# Antibody swaps against a DUF3540 domain-containing protein

The target is a DUF3540 domain-containing protein from Myxococcota, possibly just one domain of it. Its site combines a proline-rich loop with neighbouring strands bearing lysines and arginines.

Target sequence: MSDSSASSEGARGAHLAWAKGGTAELVSLADDAIVLRSTTPAPPGARLEATFEGRAVKIKSHGTHKEADGSFTLKGRLVDANRELRDALARVAQGVG

Starting antibody Fv: VH: QVQLQESGPGLVAPSQSLSITCTVSGFSLTSYDINWVRQPPGKGLEWLGMIWDGGGTDYNSALKSRLSISKDNSKSQVFLKMNSLHTDDTARYYCARDDGDDRDYWGQGTTVTVSS VL: DIVLTQSPASLSASVGETVTITCRASGNIYGLLAWYQQKQGKSPQLLVYYTSKLADGVPSRFSGSGSGTQYSLKINSLQPDDFGSYYCQHSHDFPWTFGGGTKLEIK

This is the structural model for those sequences.
Amino acid sequence: MSDSSASSEGARGAHLAWAKGGTAELVSLADDAIVLRSTTPAPPGARLEATFEGRAVKIKSHGTHKEADGSFTLKGRLVDANRELRDALARVAQGVG
Amino acid sequence: QVQLQESGPGLVAPSQSLSITCTVSGFSLTSYDINWVRQPPGKGLEWLGMIWDGGGTDYNSALKSRLSISKDNSKSQVFLKMNSLHTDDTARYYCARDDGDDRDYWGQGTTVTVSS
Amino acid sequence: DIVLTQSPASLSASVGETVTITCRASGNIYGLLAWYQQKQGKSPQLLVYYTSKLADGVPSRFSGSGSGTQYSLKINSLQPDDFGSYYCQHSHDFPWTFGGGTKLEIK
Repeated sequence: MSDSSASSEGARGAHLAWAKGGTAELVSLADDAIVLRSTTPAPPGARLEATFEGRAVKIKSHGTHKEADGSFTLKGRLVDANRELRDALARVAQGVG
Repeated sequence: QVQLQESGPGLVAPSQSLSITCTVSGFSLTSYDINWVRQPPGKGLEWLGMIWDGGGTDYNSALKSRLSISKDNSKSQVFLKMNSLHTDDTARYYCARDDGDDRDYWGQGTTVTVSS
Repeated sequence: DIVLTQSPASLSASVGETVTITCRASGNIYGLLAWYQQKQGKSPQLLVYYTSKLADGVPSRFSGSGSGTQYSLKINSLQPDDFGSYYCQHSHDFPWTFGGGTKLEIK
């Protein structure tokens, strides 16, 4: 139970649409390390493609963990992201849109 | 052309260490992960572990205490080391690229026999 | 660790027949399952990933299906080049494990 940060969890809001179907909500971004809440699982090592606000997003999966609500927490790394994409994702992760 | 090729010692005595080199070409080790898989004679495939493009590793839980995977990105080489060899470590050892749309790039394998 | 149980361990079939190989997982792998073909004396080659997606260059007479803990590989209209061994592998959580294999012999 990591309840010490519960009141700050409301900063999430962005949705990524996976190219192969399903969606994800951005949880955090630090440098290239990205955490998402996804409707679909992905194996470690997978190369994932999505769109975010009309921009292409590429993510290297570090695997998914099934959550009690049926969603998956996906950890991964941004691949080949330009500054505009990084800034857009960072603003959403911080709750600034 | 994506290629992987394993090079190993052939014959090793029990209790010694095994070192195998996987040399890759046609792609960068900073962009792809490399898996190690072995196959004992006449038996099935066993996943040994993986080194990530960033250098982290994950191992088969049963073998983790004896395994070490490392790489040299500038030489396009990945290294498998296994300590404390037993005769049942006799196998053909493969490295494989296991990422992206083309998940079917395996080396030809190298046979290692552990015998006194 | 997830254990994958393949069946049958071996089978013989004639050219032109249809065969099905099964892979049962000891826990849910959420469709993160691949099939590999290994011909005699050769390295494994990817046939199917994510349960049902064919790898590049794999003929459509191969098809994969399944969900949860139950998965299958179907080979329609067997060709002489199809004999060899077939392995399933999951990629859900580490360690990634293979099934025990199915040896397909052509009569």

H: and L: mark the binder's heavy and light chains, and unprefixed residues are the target's. Numbering is sequential along each chain. Every structure and binding outcome here is a computed prediction, with no measurement behind it.

## H:Gly54 to Ile and L:Trp96 to Phe

When H:Gly54 to Ile and L:Trp96 to Phe enter the starting design, predicted binding improves. In CDR-H2, isoleucine rests against Arg77, where glycine makes no lasting contact. In CDR-L3, the smaller ring still meets Pro44. H:Asp53 loses its salt bridge to Lys60, but added nonpolar contact may compensate. This variant becomes the running best.

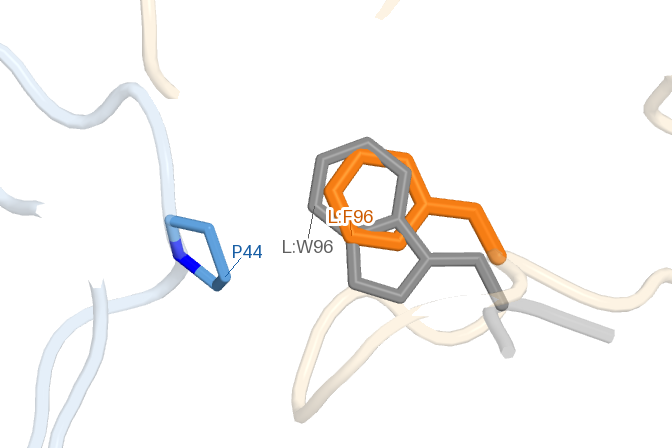
L:Trp96 to Phe beside Pro44, with the old side chain gray, the new one orange and the target blue. These views use one predicted model apiece and draw its polar contacts as dashes; the text follows the consensus of the predictions, so the two can differ.

## H:Trp52 to Gln and L:Asp93 to Met

The sequence containing H:Trp52 to Gln and L:Asp93 to Met is predicted to bind far more loosely. The CDR-H2 tryptophan covers Pro44, Gly45, Lys60 and His62, whereas glutamine only grazes Lys60, His62 and Arg77. L:93 skims Pro44 either way. Losing the broad ring probably outweighs the restored bridge from H:Asp53 to Lys60. Neither swap stays.

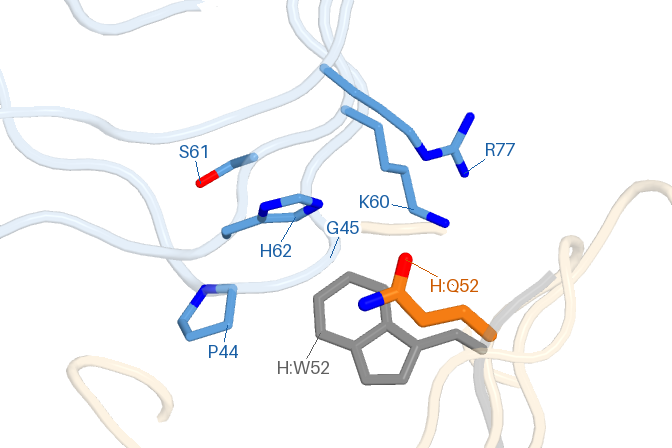
H:Trp52 to Gln among Pro44, Gly45, Lys60, His62 and Arg77.

## H:Ser31 to Asp and L:Ser91 to Leu

When H:Ser31 to Asp and L:Ser91 to Leu are applied, the predicted hold on the target strengthens. H:31, in CDR-H1, keeps its backbone hydrogen bond to Arg47 and adds negative charge near that arginine. In CDR-L3, leucine settles against Pro43, which serine only brushes. Either could help, and both join the running best.

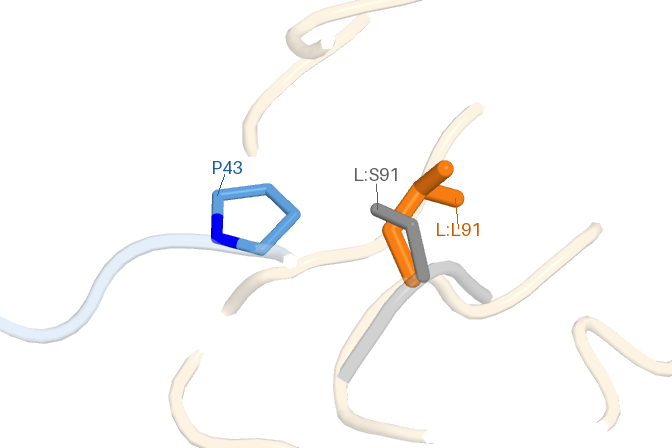
L:Ser91 to Leu beside Pro43.

## L:Leu32 to Ile and L:Phe96 to Trp

Following L:Leu32 to Ile and L:Phe96 to Trp, the modelled complex is less stable. The CDR-L1 leucine spans Pro41, Ala42 and Pro43, but isoleucine, branching nearer the backbone, reaches only Pro43. Tryptophan still meets Pro44, while L:Leu91 loses Pro43. Poorer loop coverage may be the cost, although H:Asp53 regains Lys60. Both swaps are dropped.

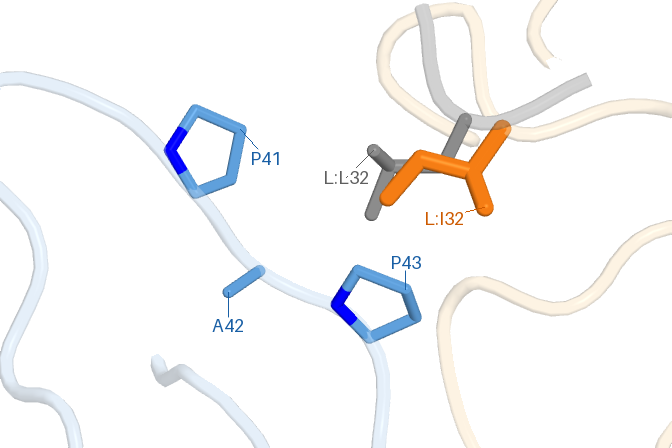
L:Leu32 to Ile beside Pro41, Ala42 and Pro43.

## H:Asp53 to Ser and L:Leu91 to Ser

For H:Asp53 to Ser with L:Leu91 to Ser, the computed verdict is strongly destabilizing. H:53 gives up its salt bridge to Arg77 and merely brushes Lys60. L:91 withdraws to a faint touch on Pro43 and Pro44, and L:Leu32 loses Ala42. Ionic and nonpolar contacts go together, so their shares are unclear. The running best stands.

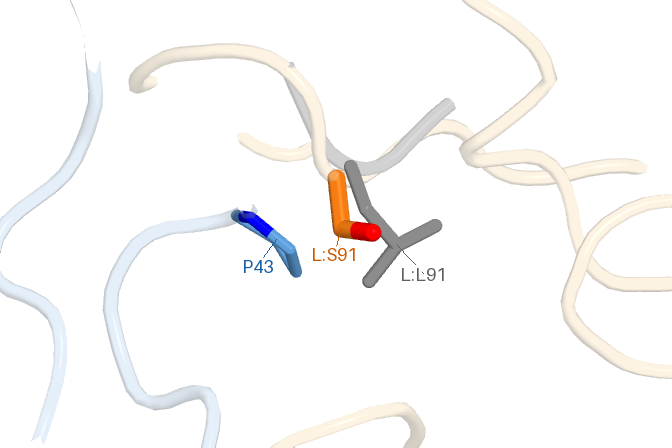
L:Leu91 to Ser beside Pro43.

## H:Ile54 to Val and L:Tyr30 to Arg

The variant with H:Ile54 to Val and L:Tyr30 to Arg is predicted to be a far worse binder than the running best. It cannot be placed reliably, so its contacts are unknown. Beforehand, the isoleucine meets Arg77 and the CDR-L1 tyrosine lies against Pro41, Lys66 and Phe72. Arginine would remove that ring and might repel Lys66. Neither swap is kept.

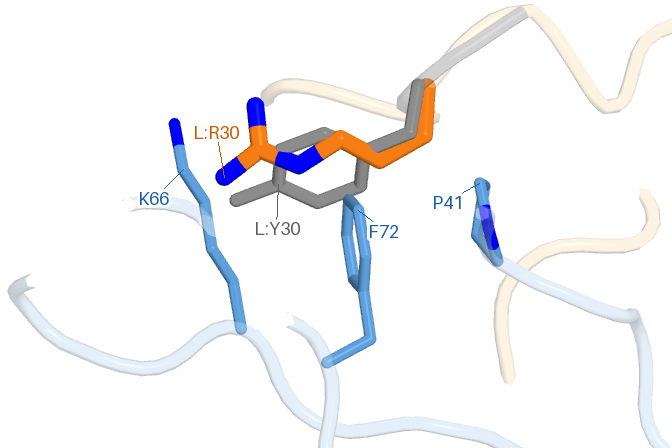
L:Tyr30 to Arg with Pro41, Lys66 and Phe72.

## H:Asp33 to Pro and H:Trp52 to Ser

When H:Asp33 to Pro and H:Trp52 to Ser are introduced, predicted binding declines sharply. No trustworthy arrangement of the complex emerges. Proline cannot make the CDR-H1 aspartate's salt bridge to Lys60, and serine is too small to cover the tryptophan's patch, so Lys60 probably loses two partners. Both swaps are discarded.

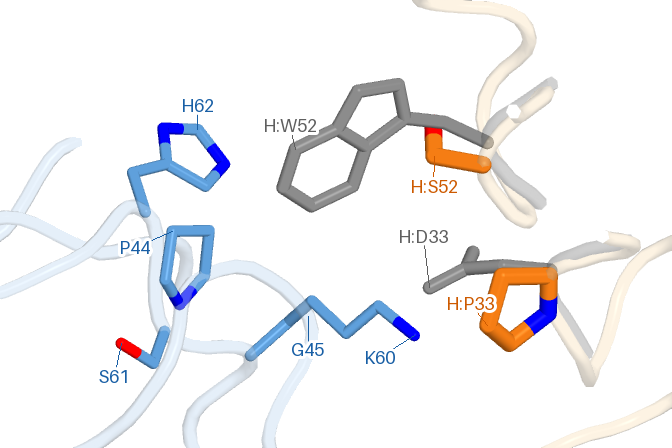
H:Trp52 to Ser and H:Asp33 to Pro, laid onto the earlier design's pose, near Pro44, Gly45, Lys60 and His62.

## H:Asp104 to Ala and L:Ile29 to Val

The sequence containing H:Asp104 to Ala and L:Ile29 to Val is predicted to bind more tightly. Neither position, in CDR-H3 and CDR-L1 respectively, holds the target before or after, so contacts do not explain the result. An indirect effect on loop shape is possible. This variant becomes the running best.

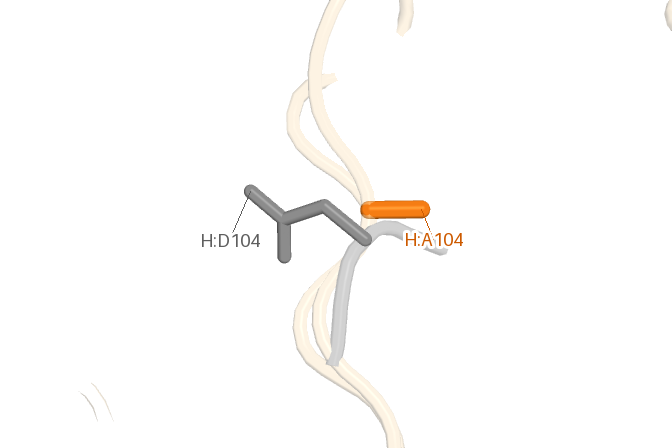
H:Asp104 to Ala, with no target residue close enough to draw.

## H:Asp101 to Val and L:Tyr50 to His

When H:Asp101 to Val and L:Tyr50 to His are applied, the predicted grip weakens greatly. The CDR-H3 aspartate forms a salt bridge with Lys20, while valine only skims Lys20 and Ala46. The CDR-L2 tyrosine rests on Pro43, while the smaller histidine just grazes Pro41. Either loss could matter, and neither swap is retained.

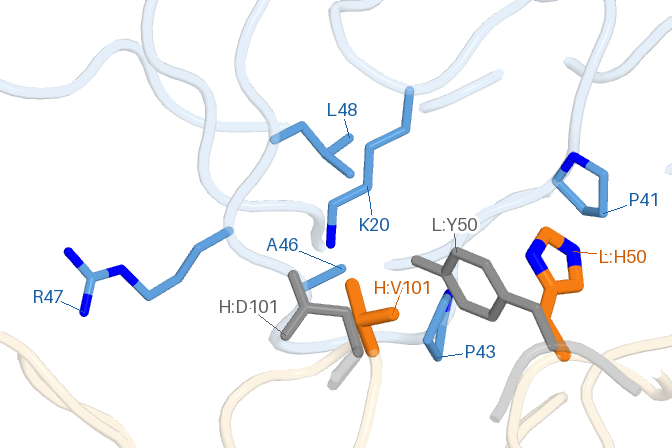
H:Asp101 to Val and L:Tyr50 to His near Lys20, Pro41, Pro43 and Ala46.

## H:Ile54 to Gly and L:Asp93 to Lys

Following H:Ile54 to Gly and L:Asp93 to Lys, the modelled complex is about equally stable. Glycine surrenders the Arg77 contact, and lysine skims Pro44 as aspartate does. Unless the effects cancel, H:Ile54 contributes little here, which cautions against crediting it alone for the first variant's gain. The running best is unchanged.

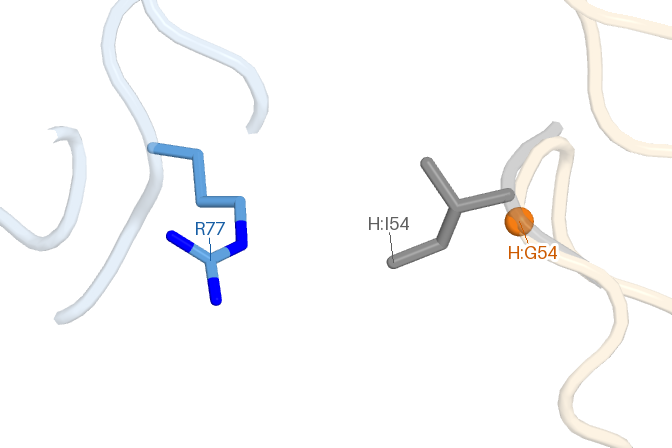
H:Ile54 to Gly beside Arg77.

## H:Asp98 to Asn and L:Asp93 to Arg

For H:Asp98 to Asn with L:Asp93 to Arg, the computed verdict is roughly neutral. H:98, in CDR-H3, has no persistent target contact in either form, and L:93 again only brushes Pro44. Neither aspartate has a salt bridge to the target to lose, which may explain the tolerance. Neither swap is adopted.

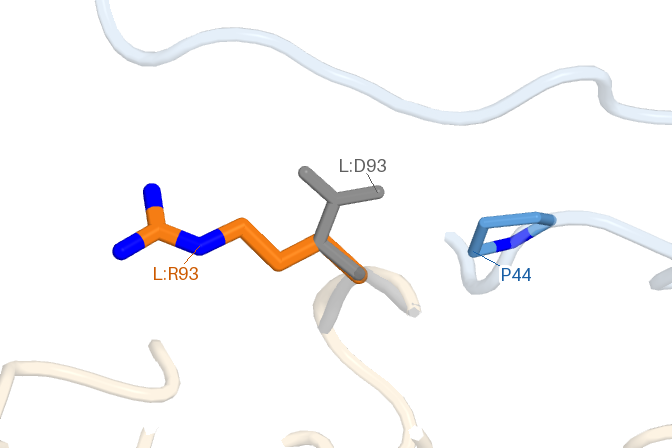
L:Asp93 to Arg beside Pro44.

## H:Tyr32 to Gln and H:Asp99 to Glu

The variant with H:Tyr32 to Gln and H:Asp99 to Glu is predicted to be a much poorer binder than the running best. Glutamine scarcely reaches Arg47, against which the CDR-H1 tyrosine lies, and H:99 in CDR-H3 stays marginal near Gly45 and Ala46. H:Asp31 gains salt bridges to Arg47 and Arg77, and H:Asp53 leans on Lys60. However, H:Trp52 loses Gly45 and Lys60, and H:Ile54 loses Arg77. The new charge pairs apparently cannot replace the lost packing, and both swaps are dropped.

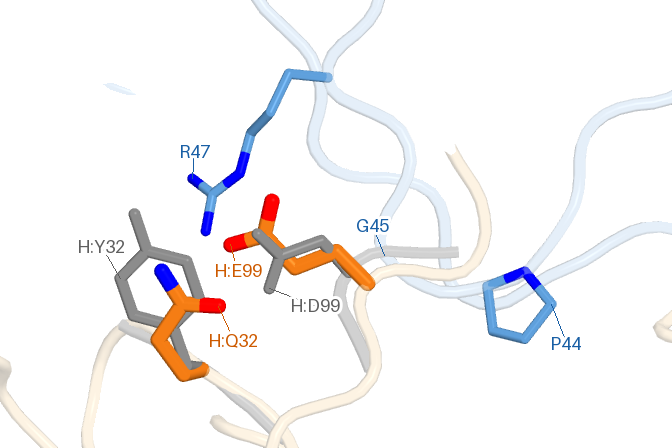
H:Asp99 to Glu and H:Tyr32 to Gln near Pro44, Gly45 and Arg47, with the old binder laid onto the new pose.

## L:Tyr30 to Asp and L:Phe94 to Tyr

When L:Tyr30 to Asp and L:Phe94 to Tyr are introduced, predicted binding declines. Aspartate pairs with Lys66 and still meets Phe72, but gives up Pro41. In CDR-L3, tyrosine loses the phenylalanine's contact with Pro44. The salt bridge seems a poor trade for contact with these prolines. The running best stands.

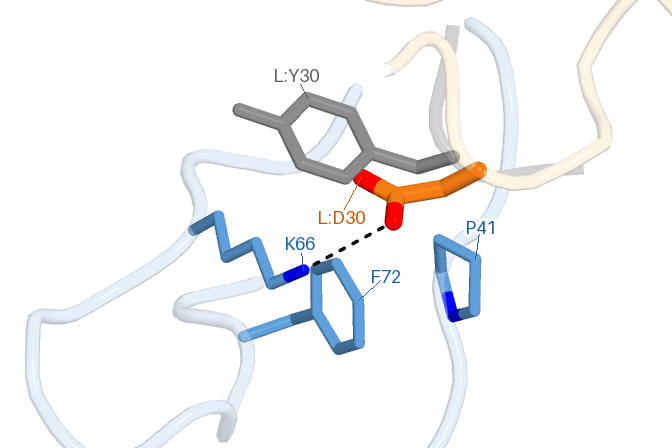
L:Tyr30 to Asp with Pro41, Lys66 and Phe72.

## H:Gly100 to Ala and L:Phe96 to Leu

The sequence containing H:Gly100 to Ala and L:Phe96 to Leu is predicted to bind about as tightly. In CDR-H3, alanine fits against Pro43, Gly45 and Ala46, where glycine makes only glancing contact. Leucine, however, loses Pro44. Gain and loss may offset each other, and neither swap carries forward.

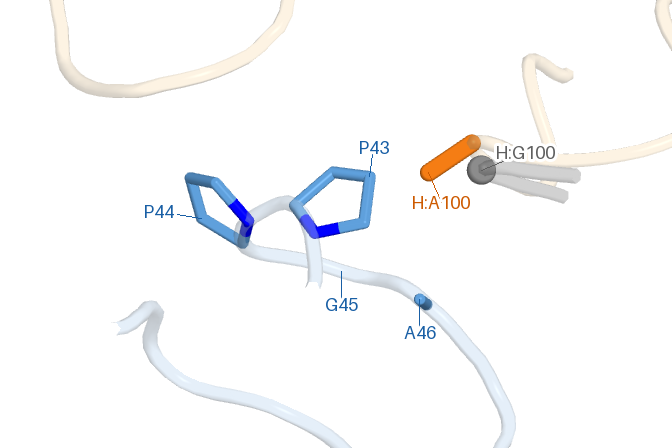
H:Gly100 to Ala beside Pro43, Pro44, Gly45 and Ala46.

## H:Asp33 to Gln and L:Leu32 to Val

When H:Asp33 to Gln and L:Leu32 to Val are applied, the predicted hold weakens. Glutamine replaces the Lys60 salt bridge with a hydrogen bond, and nestles against Gly45, bonding to its backbone. H:Asp31 adds a backbone hydrogen bond to Lys60. Valine keeps Pro41 and Pro43 but loses Ala42. The new bonds apparently fail to repay the lost charge and reach, so neither swap stays.

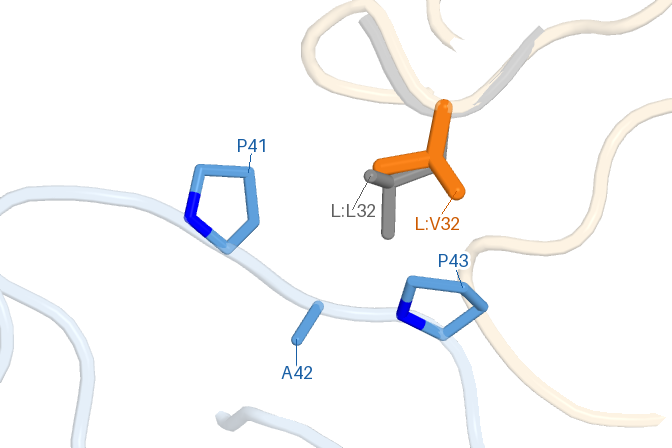
L:Leu32 to Val beside Pro41, Ala42 and Pro43.

## What this target wants

The best design overall carries H:Asp31, H:Ile54, H:Ala104, L:Val29, L:Leu91 and L:Phe96. It is predicted to bind far better than the start, with a confidently modelled interface.

Final sequence: VH: QVQLQESGPGLVAPSQSLSITCTVSGFSLTDYDINWVRQPPGKGLEWLGMIWDIGGTDYNSALKSRLSISKDNSKSQVFLKMNSLHTDDTARYYCARDDGDDRAYWGQGTTVTVSS VL: DIVLTQSPASLSASVGETVTITCRASGNVYGLLAWYQQKQGKSPQLLVYYTSKLADGVPSRFSGSGSGTQYSLKINSLQPDDFGSYYCQHLHDFPFTFGGGTKLEIK

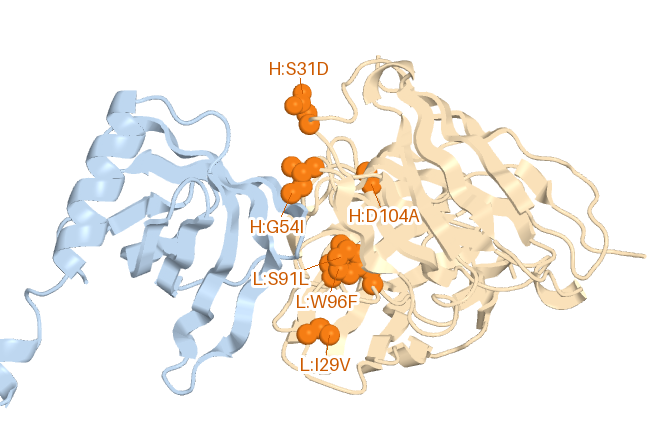
The whole final complex, with the target pale blue, the binder pale orange and side chains differing from the start as orange spheres.

Because swaps come in pairs, preferences at single positions are inferences. The predictions favor aromatic and nonpolar cover for the proline-rich loop: L:Tyr30 at Pro41, L:Leu32 across Pro41 to Pro43, L:Tyr50 and L:Leu91 at Pro43, and L:Phe94 and L:Phe96 at Pro44. They also favor large rings against the strands, with H:Trp52 spanning Pro44, Gly45, Lys60 and His62, and H:Tyr32 on Arg47.

The surrounding positive charges appear to suit aspartates. In the final model, H:Asp33 pairs with Lys60, H:Asp53 with Lys60 and Arg77, and H:Asp101 and H:Asp102 with Lys20. H:54, H:98 and L:93 look more tolerant of change.

The predictions argue against neutralizing H:Asp33, H:Asp53 or H:Asp101, putting isoleucine or valine at L:32, or replacing the rings at H:32, H:52, L:30 and L:50 with more polar side chains, even when a new salt bridge results.